# Designing a nanobody against a cystatin-like protein from Polypteridae

Target sequence: MAYIWPKVGLLLLSGLLSVYCQNPGSPQPVPVNGTDVVNASEFAVQEFNDKYNKDDYIVLQMEILNATQQVVSGLMYYLEVAIQCTYCKKREPINSACTSCNGQKVCHFQVWEQAWLDSIELVKADCPSDWS

Starting nanobody, numbered sequentially along the chain: QVQLVESGGGSVQAGGSLRLSCAASGYIFKYRPMAWFRQAPGKGDERVAVIWPGDGDTNYADSVKGRFTISQDNAKNTVYLQMNSLKPEDTALYYCASISYTNIDPSSYNWGQGTQVTVSS

In silico complex, binder last:
């Protein structure tokens, strides 16, 4: 014989929906494995290679170590990214052989996205000069 | 679940032109470079052209510079390859990819299935 307890749970809090908001306009932690963070980091490394990296060789993303997001005019992503050196030359034609090397370092990237303008920009790239 | 579908391949006489299209579904181009590759019989893959997001900068293999133009239409999620002044050595299976900067191994890219281009003398 099944016993069913009809519990009427009234979850009304003060008669209005309460939404817990983090402070708008301040940086907020976001998961490093979120799709938007992963995409922003790939963009940052690509733009770093194209416009900031003065070496002949590209760097690869190894790991996103930390991510925060800030509501501005759009979204600002603050990314802490481990990168690895390579022997792969920039903008090389297909069929170039290349490998990674053992050098690693941590860069800080700021990526600004204004989705309504279909705009994304790497506004800051702060990388130490030495490889570890 | 990115799918890339190429179209516009076919047969053409040397000196002719073709325009390839690569339609993407389930992905937005603004974060990754897009490229066209080709594989001729008995050869490995050749990266023919690349277009980068943001500023839309491009790069070409030396064998196609001045003849091929890559472009994209973000509203349609489509990448194009305009091929002019075609030569018999351009005969290959052409396919598009979205490039990863997290792994240099090409197996990590998203690949289309390809469209055949045949250029006869």
């Amino acid at each position: 014989m099944a016993y069913i307890w009809p519990k009427v749970g009234l979850l009304l809090l003060s008669g209005l929906l309460s939404v817990y908001c983090q402070n708008p306009g301040s940086p907020q932690p976001v998961p490093v494995n979120g799709t938007d963070v992963v995409n922003a980091s790939e963009f940052a490394v690509q733009e770093f290679n194209d416009k900031y990296n003065k070496d002949d060789y590209i760097v690869l993303q190894m790991e996103i170590l930390n991510a925060t997001q800030q509501v501005v005019s759009g979204l600002m992503y603050y990314l802490e990214v481990a990168i690895q050196c390579t022997y792969c030359k920039k903008r090389e034609p297909i069929n170039s052989a290349c490998t990674s090397c053992n050098g690693q370092k941590v860069c800080h990237f700021q990526v600004w996205e204004q989705a309504w303008l279909d705009s994304i920009e790497l506004v800051k790239a702060d990388c130490p000069s030495d490889w570890s | 679940q990115v799918q890339l579908v190429e179209s516009g391949g076919g047969s053409v006489q040397a000196g002719g032109s073709l325009r390839l299209s690569c339609a993407a579904s389930g992905y937005i181009f603004k974060y990754r470079p897009m490229a066209w590759f080709r594989q001729a019989p008995g050869k490995g893959d050749e990266r023919v052209a690349v277009i980068w997001p943001g500023d839309g900068d491009t790069n070409y293999a030396d064998s196609v510079k001045g003849r091929f133009t890559i472009s994209q239409d973000n509203a349609k999620n489509t990448v194009y390859l305009q091929m002019n002044s075609l030569k018999p050595e351009d005969t290959a299976l052409y396919y598009c990819a979205s490039i990863s900067y997290t792994n240099i191994d090409p197996s990590s890219y998203n690949w289309g299935q390809g469209t055949q281009v045949t250029v006869s003398s």

All structures and binding outcomes here are computed estimates, and none has been tested by experiment.

## Trial 1

Problem. Could the CDR2 mutations W52R, P53Q and D55W give the binder a tighter hold on the target?

Solution. No, the predicted hold stays similar. Neither version settles into a reliable pose, so there are no contacts to interpret. The starting design remains the parent sequence, the best design so far, on which each trial builds.

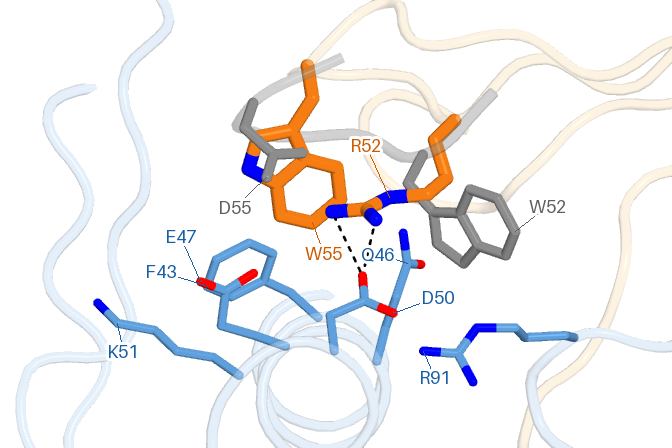
D55W and W52R near target Phe43, Gln46, Glu47, Asp50, Lys51 and Arg91, with old side chains gray, new ones orange and target residues blue. Only one of the repeated predictions is pictured each time, with dashes for its possible hydrogen bonds; only those that persist from model to model count as bonds in the text.

## Trial 2

Problem. Do P33F in CDR1 and D57W and N59D in CDR2 affect how the binder binds the target?

Solution. They don't appear to, by prediction. Contacts do emerge: binder Phe33 rests on target Pro93 and Ile94, and binder Trp57 on target Arg91, while binder Asp59 finds no steady partner. Placing aromatic rings against this loop is evidently not enough, and the mutations are dropped.

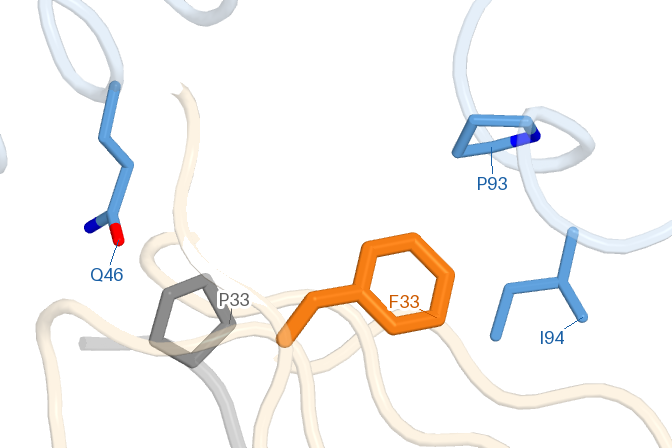
P33F with target Gln46, Pro93 and Ile94.

## Trial 3

Problem. Is binding to the target diminished in the CDR3 variant T102H?

Solution. No, predicted binding is undiminished, though no better. With threonine or the bulkier histidine, the binder's placement is too uncertain to assign contacts. The parent sequence stays.

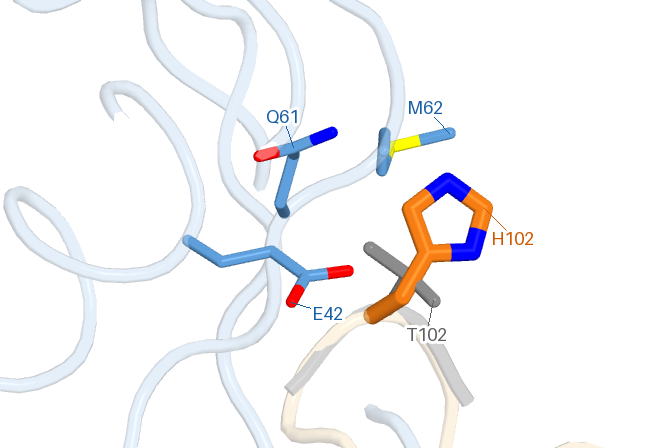
T102H with target Glu42, Gln61 and Met62.

## Trial 4

Problem. Relative to the parent sequence, is the variant with N59V in CDR2 and N103S in CDR3 a tighter or a looser binder?

Solution. Tighter, according to the prediction. The binder now has a defined pose, yet its Val59 makes no lasting contact and its Ser103 only grazes target Leu60. These contacts do not explain the gain, and neither mutation can be credited alone. Both enter the parent sequence.

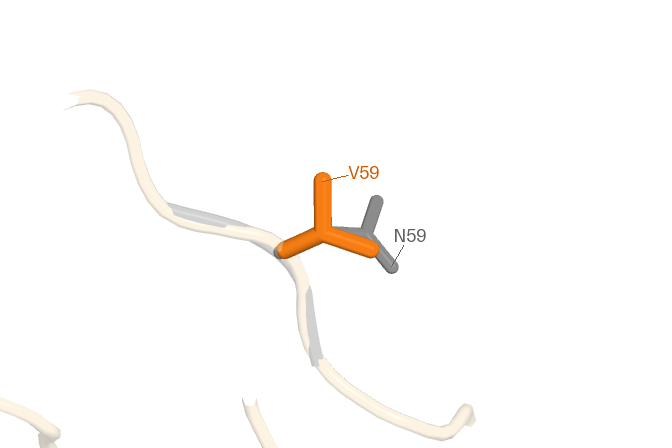
N59V, with the old binder laid onto the new pose and no target residue close enough to draw.

## Trial 5

Problem. Does P53L in CDR2 leave the binder's affinity intact?

Solution. Yes, predicted affinity is intact. Binder Pro53 lies against Gln46 on the target's helix, whereas leucine loses touch with the target. Binder Pro106 also leaves target Asn95. Both contacts seem dispensable in this pose, but without a gain the parent sequence keeps proline.

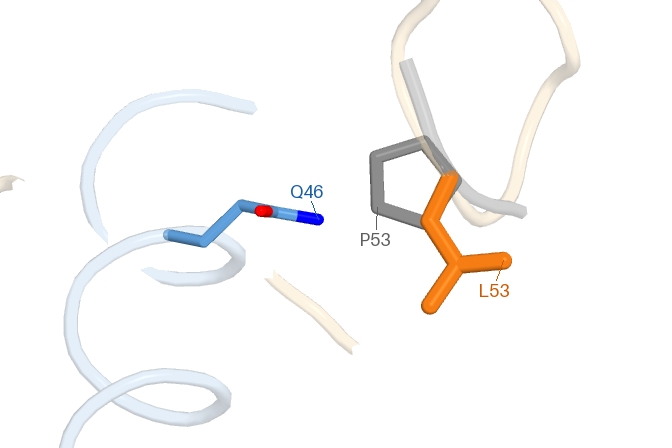
P53L with target Gln46, the old binder laid onto the new pose.

## Trial 6

Problem. Could Y31R in CDR1 give the binder a tighter hold on the target?

Solution. No, the modeled hold stays similar. Binder Tyr31 packs against target Phe43 and Ile120, hydrogen-bonds to target Glu113, and bonds through its backbone to target Gln46. Arginine keeps all but the Glu113 bond, so its long side chain can probably stand in for the ring on this hydrophobic patch. Tyrosine is retained.

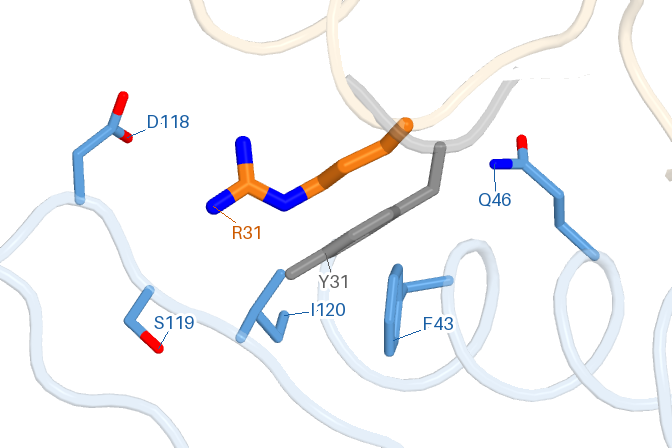
Y31R with target Phe43, Gln46, Asp118, Ser119 and Ile120, the old binder laid onto the new pose.

## Trial 7

Problem. Does P106W in CDR3 affect how the binder binds the target?

Solution. It doesn't appear to in the model. Binder Pro106 rests on target Asn95, while tryptophan instead hydrogen-bonds to the backbone of target Ile94. One contact with this loop replaces another, plausibly an even trade. The parent sequence is unchanged.

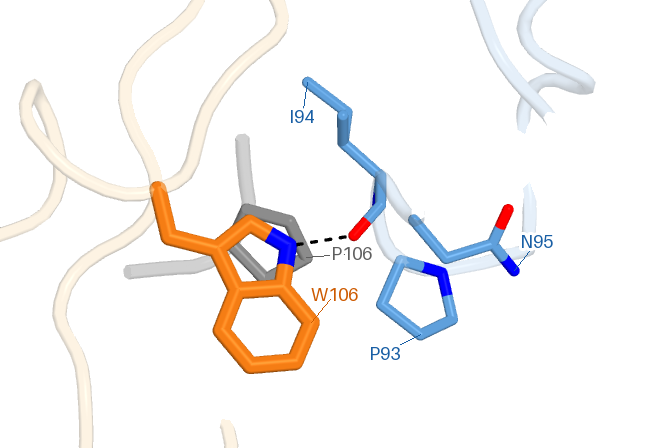
P106W with target Pro93, Ile94 and Asn95.

## Trial 8

Problem. Is binding diminished in the variant with Y31L in CDR1 and P106S and Y109V in CDR3?

Solution. Yes, predicted binding is diminished, and the pose becomes unreliable. In the parent sequence, Tyr31 meets target Phe43, Gln46, Glu113 and Ile120, Pro106 meets target Asn95, and Tyr109 meets target Ile94. Positions 31 and 106 each tolerate a large replacement, so shrinking several contact residues together may remove too much packing. The variant is discarded.

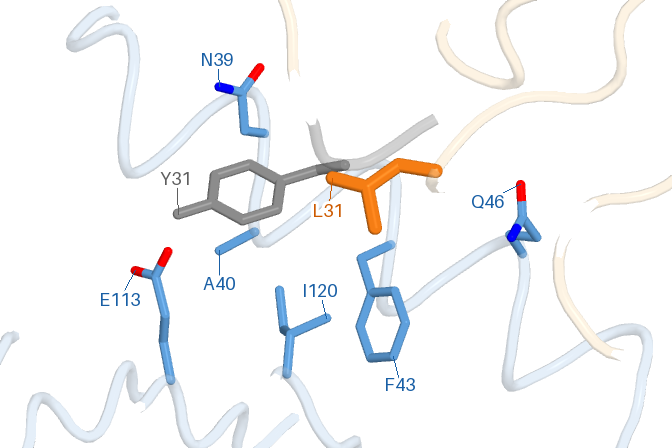
Y31L with target Asn39, Ala40, Phe43, Gln46, Glu113 and Ile120.

## Trial 9

Problem. Relative to the parent sequence, is the CDR1 variant P33D a tighter or a looser binder?

Solution. Tighter, by prediction. Binder Asp33 keeps proline's packing against target Gln46 and adds a backbone hydrogen bond to it. The pose shifts, with binder Tyr31 gaining a bond to the backbone of target Asp118 and binder Pro106 leaving target Asn95.

Replacing proline frees a backbone NH and allows new loop shapes, which may outweigh putting a negative charge near target Asp50. Phenylalanine here brings no gain in the mixed variant of Trial 2, so removing proline may not suffice. P33D is carried forward.

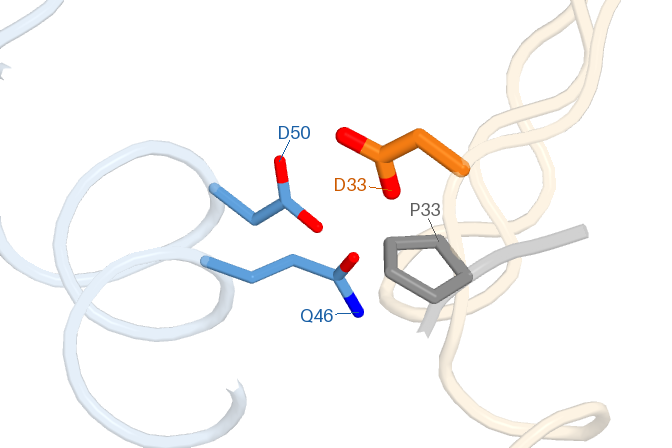
P33D with target Gln46 and Asp50.

## Trial 10

Problem. Do Y27L in CDR1 and Y101H in CDR3 leave the binder's affinity intact?

Solution. No, predicted affinity drops sharply, and no dependable pose remains. In the parent sequence, Tyr27 touches target Asn39. Binder Tyr101 packs against target Gln46, Asn49 and Ile58 and pairs backbone to backbone with target Gln61, bridging helix and strand. The smaller, more polar histidine may fill that space poorly, though Y27L could share the blame. Neither is kept.

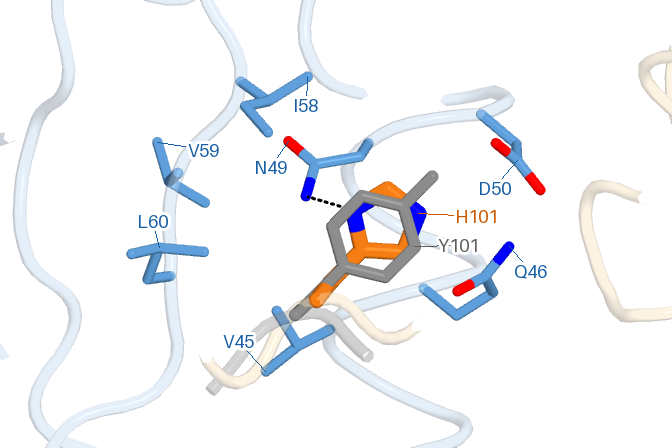
Y101H with target Val45, Gln46, Asn49, Asp50, Ile58, Val59 and Leu60.

## Trial 11

Problem. Could Y27N and R32T in CDR1, with Y109L in CDR3, give the binder a tighter hold?

Solution. No, the predicted hold is far looser, with no trustworthy pose. In the parent sequence, Tyr27 touches target Asn39, Arg32 forms a salt bridge with target Glu42, and Tyr109 now has no steady contact. Threonine is short and uncharged, making the lost salt bridge a likely but unproven cause. The parent sequence stands.

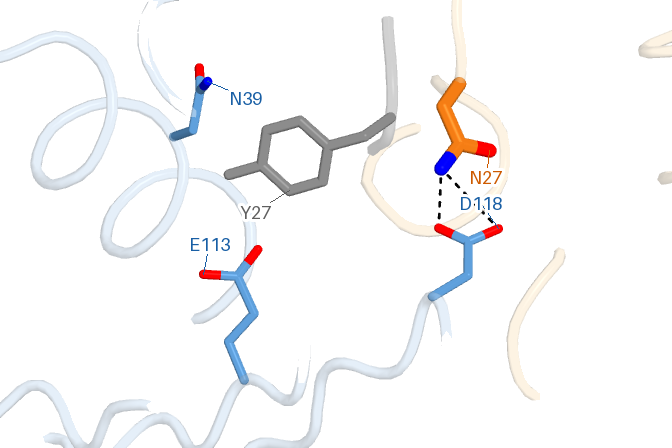
Y27N with target Asn39, Glu113 and Asp118.

## Trial 12

Problem. Does S103Q in CDR3 affect how the binder binds the target?

Solution. It seems to: predicted binding weakens. Serine and glutamine both just brush target Leu60, and the losses lie elsewhere. Binder Tyr31 and Asp33 give up hydrogen bonds to target Asp118 and Gln46, respectively, and binder Arg47 leaves target Ile94.

A larger amide may disturb how the binder sits, which would also fit the gain when serine replaces asparagine in Trial 4. Ser103 stays.

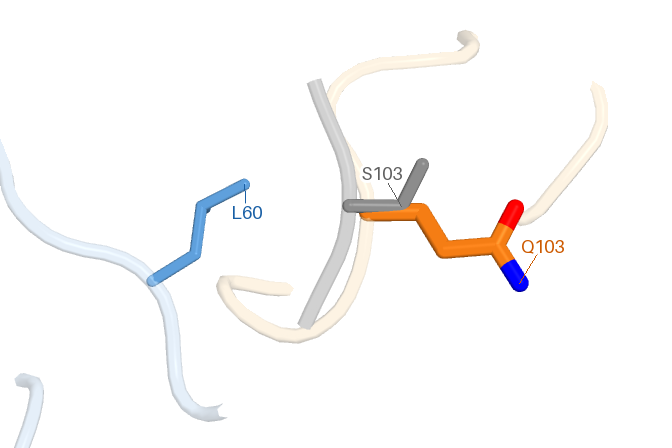
S103Q with target Leu60.

## Trial 13

Problem. Is binding diminished in the V59N variant, which restores the original CDR2 residue?

Solution. No, computed binding is undiminished. Binder Val59 only skims target Arg91, and asparagine has no steady contact. Binder Asp33 loses its packing and hydrogen bond with target Gln46 at no evident cost, so that bond alone may not explain Trial 9. The result also hints that N103S matters more in Trial 4, although the background now differs. Valine is retained.

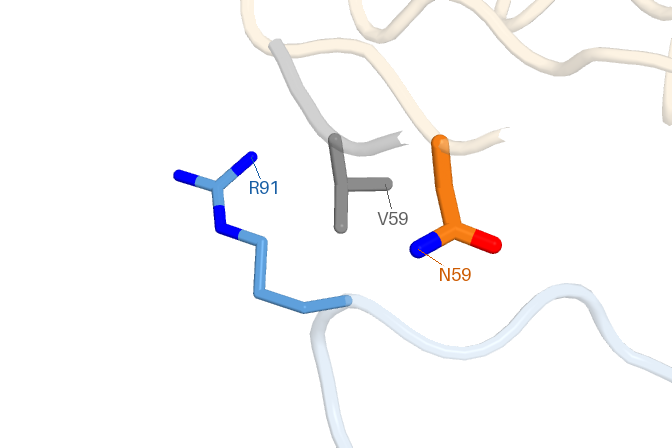
V59N with target Arg91.

## Trial 14

Problem. Relative to the parent sequence, is the variant with F29Y and K30R in CDR1 and W52E in CDR2 a tighter or a looser binder?

Solution. Much tighter, the model predicts. Binder position 29 makes no steady contact with either ring. Binder Lys30 packs on target Asp118 and bonds to its backbone, whereas Arg30 forms a salt bridge with it. Binder Trp52 rests on target Arg91, whereas Glu52 forms a salt bridge with target Lys51 and lies against the like-charged Asp50.

The pose shifts. Binder Tyr31 trades hydrogen bonds with target Gln46 and Asp118 for one with Glu113 and packing on Asn39. Binder Arg32 takes over from Asp33 in packing on target Gln46. The two new charge pairs plausibly drive the gain, though neither is tested alone. All three mutations join the parent sequence.

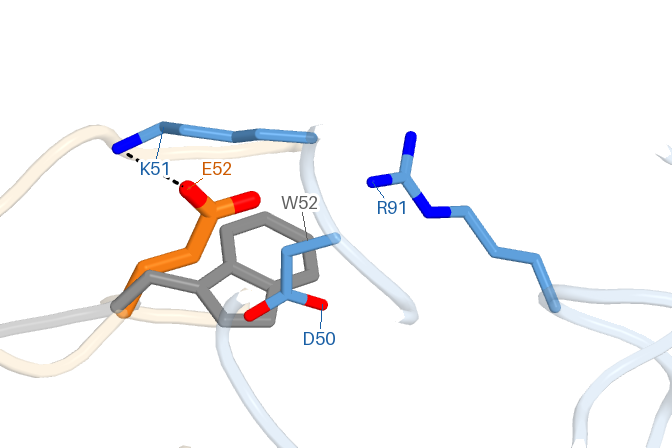
W52E with target Asp50, Lys51 and Arg91, the old binder laid onto the new pose.

## Trial 15

Problem. Do R30P and R32L in CDR1, with I104V in CDR3, leave the binder's affinity intact?

Solution. No, predicted affinity falls steeply. Binder Pro30 and Leu32 cannot form the arginines' salt bridges with target Asp118 and Glu42. Binder Val104, shorter than isoleucine, keeps target Thr86, Cys88 and Thr99 and gains Ser100, but loses Leu60 and Cys98.

Binder Tyr31 also loses target Asn39 and Glu113, and binder Pro53 leaves target Phe43. New contacts with target Gln46 and Arg91 do not compensate. Removing both positive charges is a likely cause, though the mutations cannot be separated. All are dropped.

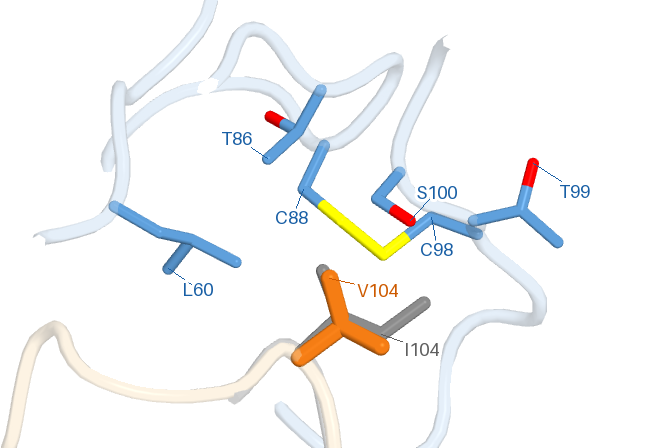
I104V with target Leu60, Thr86, Cys88, Cys98, Thr99 and Ser100.

## Trial 16

Problem. Could I28T in CDR1 and P106G in CDR3 give the binder a tighter hold?

Solution. No, a far looser hold is predicted. Binder position 28 loses a faint contact with target Asn39, and position 106 loses the packing that proline now makes on target Ile94. Binder Ile104 leaves target Thr86, and binder Asp33 and Pro53 replace Arg32 against target Gln46.

Glycine has no side chain and may make CDR3 too flexible. That would fit tryptophan being tolerated here while serine appears in a weaker variant, but I28T may contribute too. The parent sequence is unchanged.

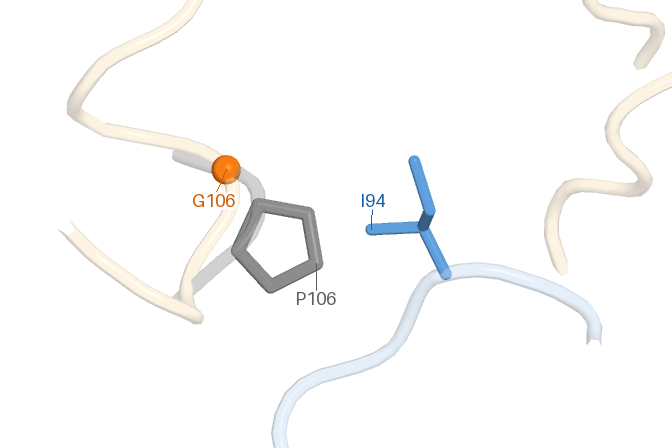
P106G with target Ile94.

## Trial 17

Problem. Do Y27R and I28A in CDR1 affect how the binder binds the target?

Solution. They seem to: predicted binding improves. Binder Tyr27 grazes target Asn39 and Glu113, while Arg27 grazes target Ala115 and Asp118. Binder position 28 brushes target Asn39 before and after. Arginine may suit these acidic surroundings, unlike the neutral leucine and asparagine tried earlier, but such light contacts leave the gain largely unexplained. Both mutations are kept.

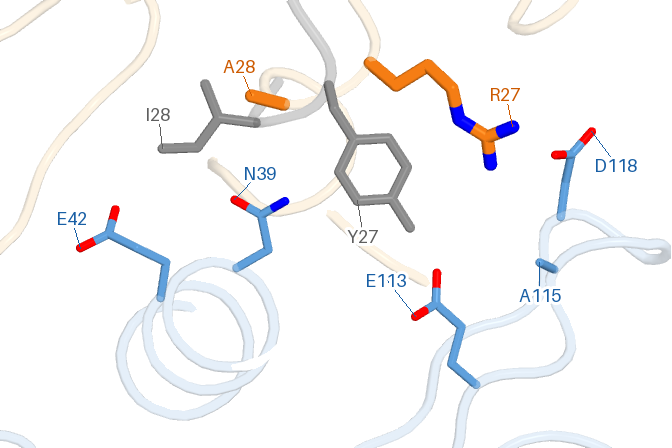
Y27R and I28A with target Asn39, Glu42, Glu113, Ala115 and Asp118.

## The final design

The best design combines Y27R, I28A, F29Y, K30R, P33D, W52E, N59V and N103S. It has a confidently modeled interface and is predicted to bind far better than the start.

Final sequence: QVQLVESGGGSVQAGGSLRLSCAASGRAYRYRDMAWFRQAPGKGDERVAVIEPGDGDTVYADSVKGRFTISQDNAKNTVYLQMNSLKPEDTALYYCASISYTSIDPSSYNWGQGTQVTVSS

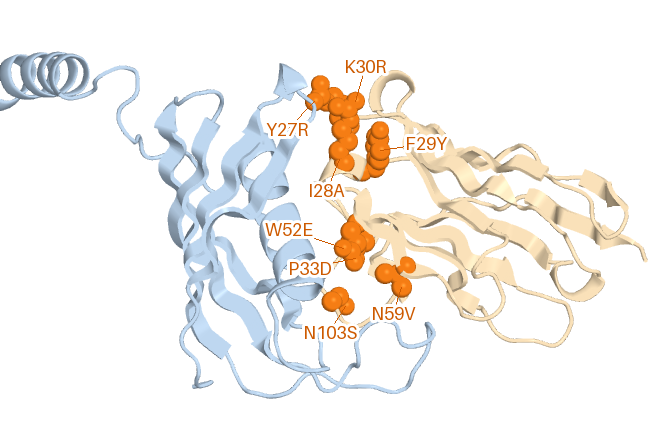
The whole final complex, with the target pale blue, the binder pale orange and side chains that differ from the start as orange spheres.

## What this target wants from a binder

The predictions favor matching charges on both sides of the interface. In CDR1, binder Arg30 and Arg32 pair with target Asp118 and Glu42. In CDR2, binder Glu52, Asp55 and Asp57 all pair with target Lys51, despite the nearby acidic Glu47 and Asp50.

They also favor substantial side chains at the packing sites. Binder position 31 suits a large residue, such as tyrosine, over target Phe43 and Ile120. Binder Tyr101 spans target Gln46, Asn49 and Ile58, and the hydrophobic Ile104 covers target Leu60, Thr86, Cys88 and Thr99. Binder Pro106 and framework residues Phe37, Asp45 and Trp111 surround target Ile94. Aspartate is preferred to proline at binder position 33, and a small serine to glutamine at 103.

The predictions argue against enlarging binder Ser103, removing the charge of Arg30 or Arg32, shrinking Tyr31, Tyr101 or Ile104, and putting glycine or serine at 106. Apart from the first, these cautions come from combined mutations, so each residue's share remains uncertain.